# Side-chain changes in an antibody Fv against a metallopeptidase family protein

The target was a metallopeptidase family protein from Eubacteriales. Its site combined a helical face of acidic and hydrophobic residues with neighboring strands and loops.

Target sequence: MSELNFPSVEVIENILSEIIDEIPEPFFEGLNGGIILVESPKPHPQSQAQLPLYIMGEYVSNALGKQIKIYYGSFKKVHPDASLESLKALLKHTLIHEFTHHLEYRAGLRDLEIQDAKDLQHYKSKLKG

Starting Fv: VH: EVQLVQSGAEVKKPGESLKISCKGSGYTGKFSYMHWVRQAPGQRLEWMGSINLRTGKPAYNQKFKDRFVFSLDTSVSTAYLQISSLKAEDTAVYYCARLKLSNSFYWGQGTTVTVSS VL: DIQMTQSPSSVSASVGDRVTITCSASQGDSYNFNWYQQKPGKAPKLLIYHADELKSGVPSRFSGSGSGTDFTLTISSLQPEDFATYYCQYSLGTIATFGGGTKLEIK

All structures and outcomes here reflect a computational prediction of the interface, not laboratory measurements. Residues are numbered sequentially along each chain. Each variant was compared with its parent, the best design up to that point.

## Heavy-chain p.Leu101Tyr + light-chain p.Leu92Ile

The variant carrying heavy-chain p.Leu101Tyr + light-chain p.Leu92Ile was predicted to bind more weakly than the parent. In CDR-H3, tyrosine kept leucine's contact with target Glu13 and backbone hydrogen bond to Leu37, and also reached Ile20. In CDR-L3, isoleucine still met target Gly33 and Leu64 but lost Gln67. Heavy-chain Arg54 also lost its hydrogen bonds to the target backbone. This comparison could not separate the two changes, and both were discarded.

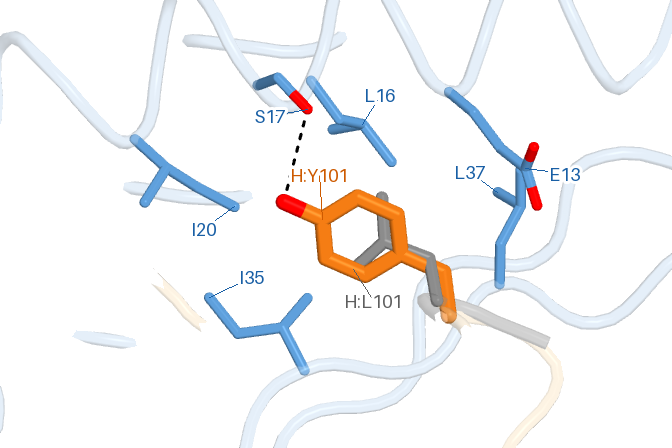
Heavy-chain p.Leu101Tyr, with the old side chain gray, the new one orange, and target residues including Glu13, Ile20 and Leu37 blue. Dashes in these pictures mark polar contacts in a single prediction; the description keeps to bonds found in a majority of the models.

## Light-chain p.Tyr90Lys

Variant p.Tyr90Lys was modelled as equivalent to the parent and was not kept. The CDR-L3 tyrosine had rested against target Leu64, whereas lysine found no stable partner. Heavy-chain hydrogen bonds gained elsewhere may have offset the lost packing.

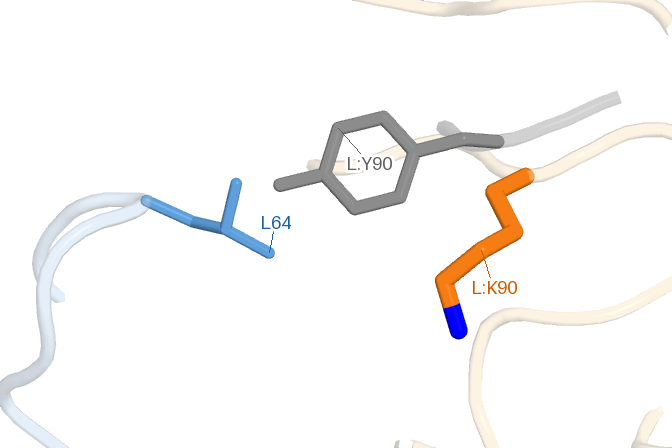
Light-chain p.Tyr90Lys beside target Leu64.

## Heavy-chain p.Tyr33Arg

Against the parent, p.Tyr33Arg was expected to bind about equally well. The CDR-H1 tyrosine had only grazed target Leu31, Asn32 and Gly34, and arginine made no lasting contact, so apparently little was lost or gained locally. Tyrosine stayed.

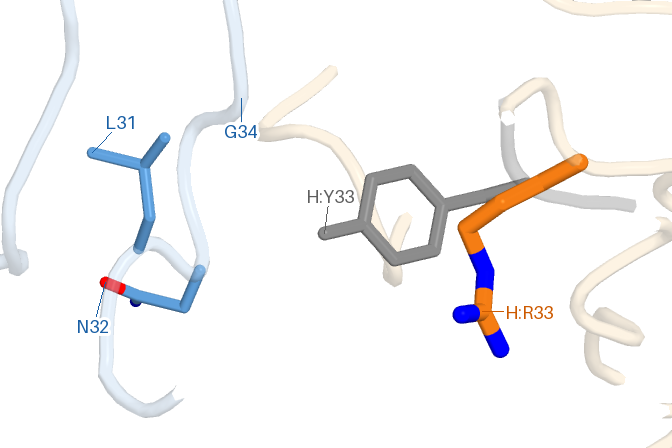
Heavy-chain p.Tyr33Arg with target Leu31, Asn32 and Gly34.

## Light-chain p.Gly28Thr

The p.Gly28Thr variant was predicted to bind more tightly and became the parent. Glycine in CDR-L1 had brushed target Leu64, while threonine held no steady contact. The contacts did not explain the gain.

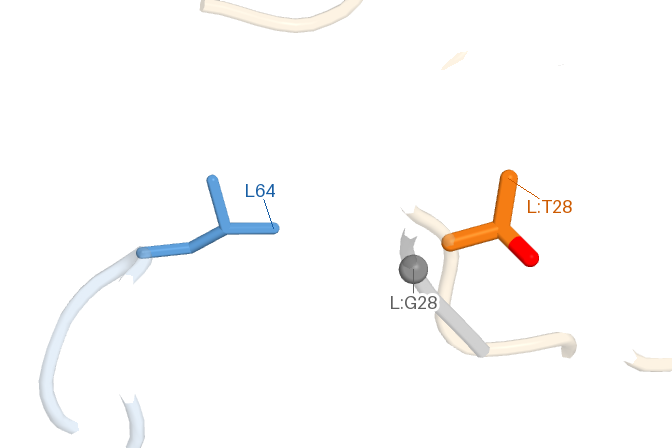
Light-chain p.Gly28Thr near target Leu64.

## Heavy-chain p.Leu101Tyr

Made alone, p.Leu101Tyr was modelled as a compromised binder and was dropped. In this parent, leucine nestled against Glu13, Leu16 and Ile20 of the target helix. Tyrosine gained target Ser17 but lost Leu16 and a backbone hydrogen bond to Glu13, although the bond to Leu37 survived. The long, flat ring probably fitted this surface less well than a branched aliphatic side chain.

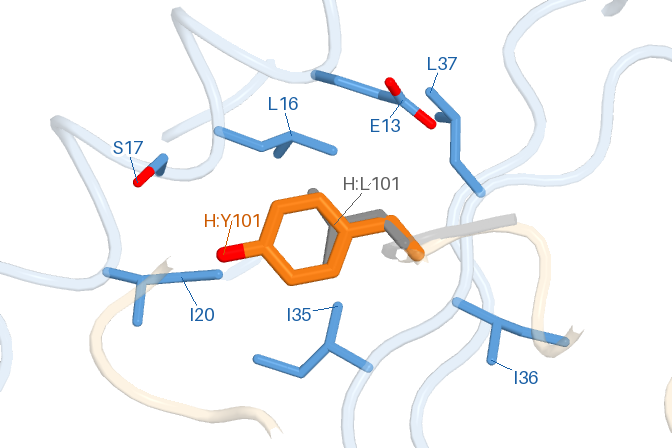
Heavy-chain p.Leu101Tyr with target Glu13, Leu16, Ser17, Ile20 and Leu37.

## Heavy-chain p.Tyr33Trp

Relative to the parent, p.Tyr33Trp was computed to bind better, and it was carried forward. Where tyrosine had skimmed the target loop, tryptophan lay against Asn32 and Gly34. Nearby, heavy-chain Phe31 gained contacts with target Leu31 and Ile35. Glycine leaves its backbone exposed, and the broad indole plausibly covered that surface as neither tyrosine nor flexible arginine could.

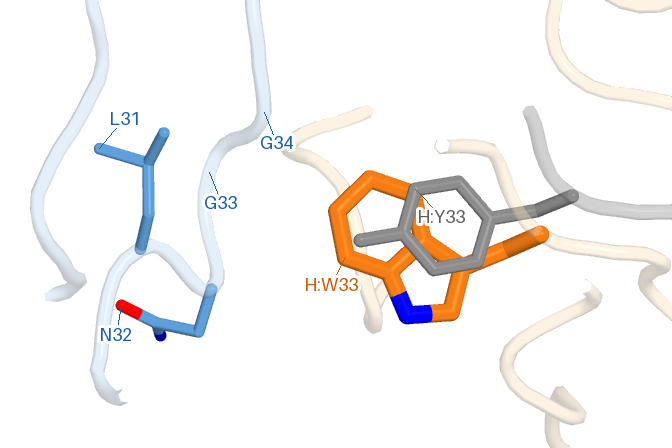
Heavy-chain p.Tyr33Trp beside the target loop from Leu31 to Gly34.

## Light-chain p.His50Tyr

The p.His50Tyr variant had weaker predicted binding than the parent and was set aside. Histidine in CDR-L2 had lightly touched target Leu37, Val38 and Glu39. Tyrosine packed against Val38 and hydrogen-bonded to the Leu37 backbone. However, heavy-chain Phe31 lost target Ile35, and heavy-chain Arg54 lost its bond to target Ile23. The larger ring may have gained local contacts at the expense of the overall fit.

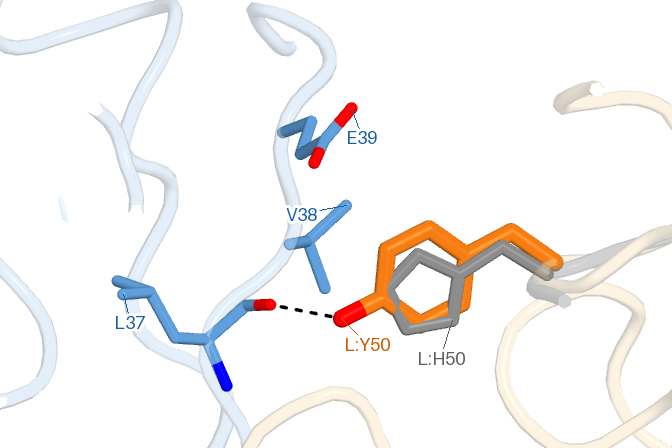
Light-chain p.His50Tyr with target Leu37, Val38 and Glu39.

## Heavy-chain p.Arg54Gly + light-chain p.Thr94Ser

Heavy-chain p.Arg54Gly + light-chain p.Thr94Ser gave a poorer binder in the prediction, so the parent stood. The CDR-H2 arginine had formed a salt bridge with target Glu25, leaned on Phe28 and hydrogen-bonded to the backbones of Ile20 and Ile23. Glycine scarcely reached Glu25. In CDR-L3, serine preserved threonine's backbone hydrogen bond with target Asn32 but not its packing. Losing arginine seemed the likelier cause, though this variant did not isolate it.

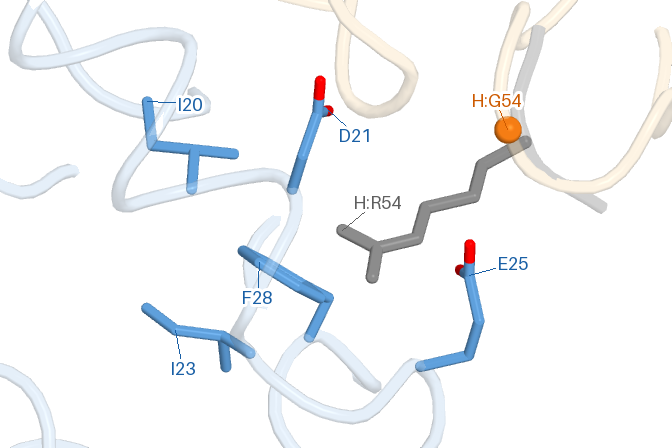
Heavy-chain p.Arg54Gly with target Ile20, Ile23, Glu25 and Phe28.

## Light-chain p.Tyr31Asp

Compared with the parent, p.Tyr31Asp was expected to bind better, and it was adopted. The CDR-L1 tyrosine had lain across target Val38, Lys69 and Tyr71. Aspartate gave up Tyr71, kept the other contacts and added a salt bridge to Lys69. Pairing with this lysine's positive charge was apparently worth more than aromatic bulk.

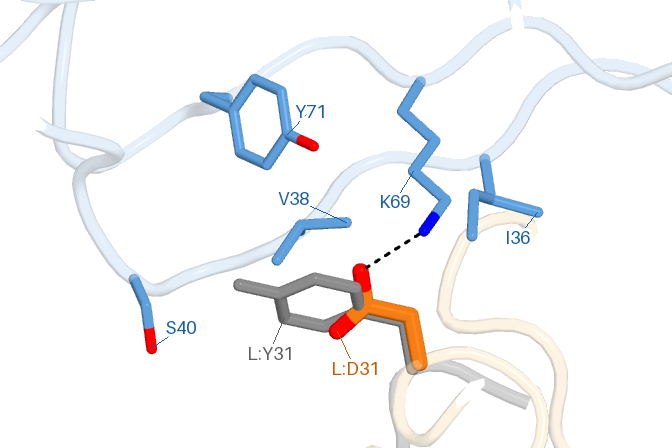
Light-chain p.Tyr31Asp with target Val38, Lys69 and Tyr71.

## Light-chain p.Thr28Ile

The p.Thr28Ile variant was computed to bind more weakly, and threonine was retained. Isoleucine packed against target Leu64, which threonine had hardly touched. Meanwhile, light-chain Asp29 lost its salt bridge to target Lys69, and light-chain Asp31 lost its packing against target Val38 and Lys69. The hydrophobic contact may have drawn CDR-L1 away from more useful partners.

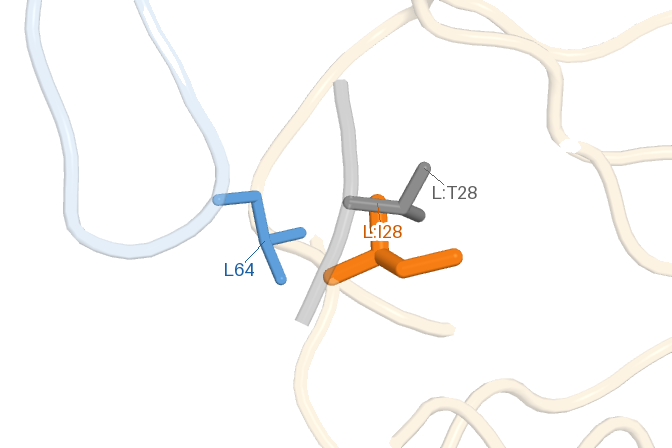
Light-chain p.Thr28Ile beside target Leu64.

## Heavy-chain p.Asn103Val

Variant p.Asn103Val was modelled as an impaired binder and was discarded. Asparagine in CDR-H3 had rested on target Ile36, but valine made no persistent contact. Although more hydrophobic, the β-branched side chain perhaps lacked the shape or reach to meet this strand.

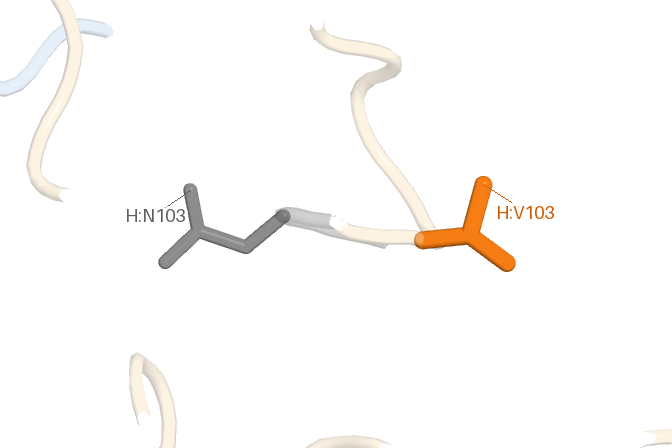
Heavy-chain p.Asn103Val, with the old binder superimposed on the new pose and no target residue near enough to draw.

## Heavy-chain p.Gly29Ser

Against the parent, p.Gly29Ser was predicted to bind about as well, so glycine stayed. This CDR-H1 glycine had only fringe contact with target Ser17 and Asp21; serine packed against the former and hydrogen-bonded to the latter. Polar groups surrender bonds to water when they pair, which may explain the lack of benefit.

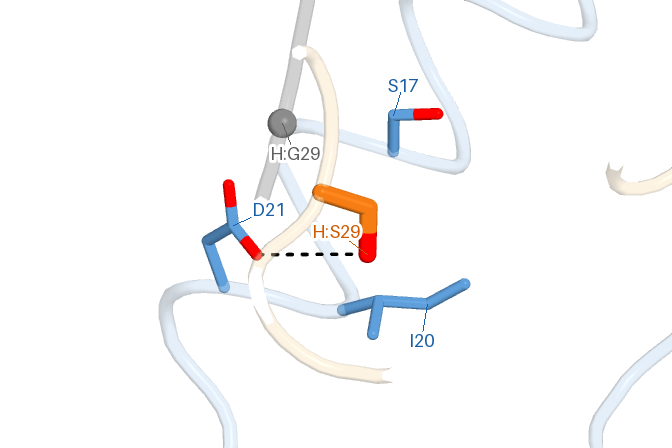
Heavy-chain p.Gly29Ser with target Ser17, Ile20 and Asp21.

## Heavy-chain p.Arg54Glu

The p.Arg54Glu variant had far weaker predicted binding than the parent and was rejected. Arginine's salt bridge to target Glu25 and contact with Phe28 disappeared, and glutamate placed a negative charge beside Glu25. Heavy-chain Phe31 also lost target Ile20. Repulsion on top of lost attraction would explain why the penalty was larger than in the variant with glycine here.

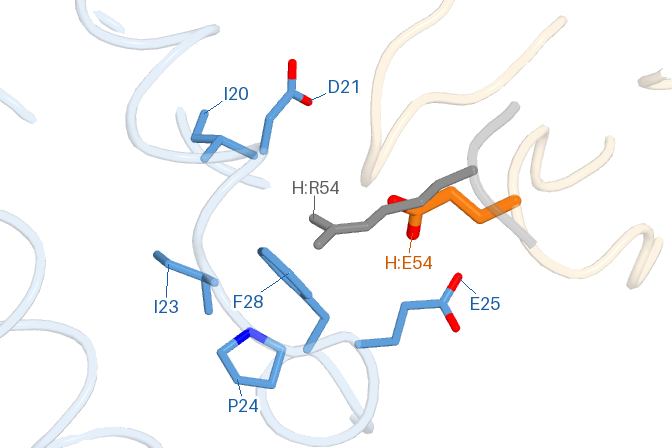
Heavy-chain p.Arg54Glu with target Ile20, Ile23, Glu25 and Phe28.

## Light-chain p.Glu53Lys + p.Leu92Phe

Variant p.Glu53Lys + p.Leu92Phe was modelled as an improved binder, and both changes were kept. In CDR-L2, lysine maintained a hydrogen bond to target Ser40 while removing the like-charge pairing with Glu39. In CDR-L3, phenylalanine retained leucine's contacts with target Gly33, Leu64 and Gln67 and extended to Asn32, Asn62, Gly65 and Lys66. Relief of repulsion and broader packing across two loops were both plausible contributors, but neither was tested alone.

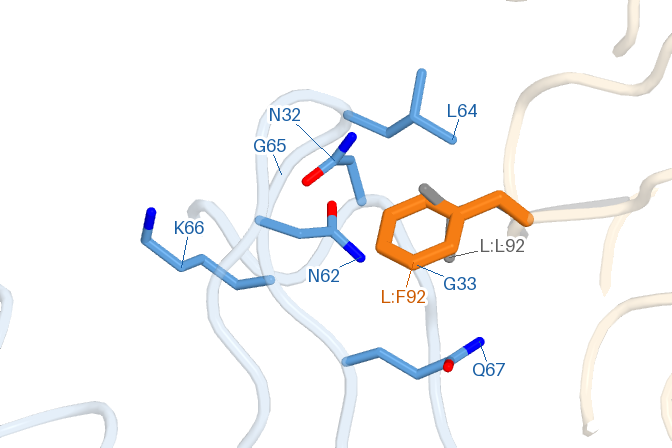
Light-chain p.Leu92Phe with target Asn32, Gly33, Asn62, Leu64 and Gln67.

## What the target wants from a binder

The best design combined heavy-chain p.Tyr33Trp with light-chain p.Gly28Thr + p.Tyr31Asp + p.Glu53Lys + p.Leu92Phe. It was predicted to bind far better than the starting Fv, with a confidently modelled interface.

Final Fv: VH: EVQLVQSGAEVKKPGESLKISCKGSGYTGKFSWMHWVRQAPGQRLEWMGSINLRTGKPAYNQKFKDRFVFSLDTSVSTAYLQISSLKAEDTAVYYCARLKLSNSFYWGQGTTVTVSS VL: DIQMTQSPSSVSASVGDRVTITCSASQTDSDNFNWYQQKPGKAPKLLIYHADKLKSGVPSRFSGSGSGTDFTLTISSLQPEDFATYYCQYSFGTIATFGGGTKLEIK

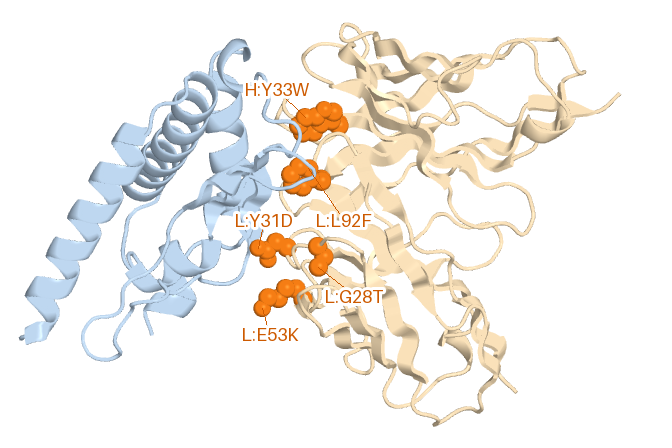
The final complex, with the target pale blue, the binder pale orange and side chains that differ from the start as orange spheres.

On the heavy chain, the predictions favored positively charged Arg54 opposite target Glu25, aliphatic Leu101 against the helix, and Asn103 against target Ile36. Aromatic Phe31 and Trp33 covered the surface around target Gly34.

On the light chain, they favored threonine at position 28 and acidic Asp29 and Asp31 around target Lys69. As a pair, they also favored aromatic Phe92 between the target loops and Lys53 in place of an acid near target Glu39.

The predictions argued most strongly against a negative charge beside target Glu25. They also disfavored tyrosine at heavy-chain 101 or light-chain 50, valine at heavy-chain 103 and isoleucine at light-chain 28. Several of these made a new contact while established ones were lost, so a change is best judged across the whole interface.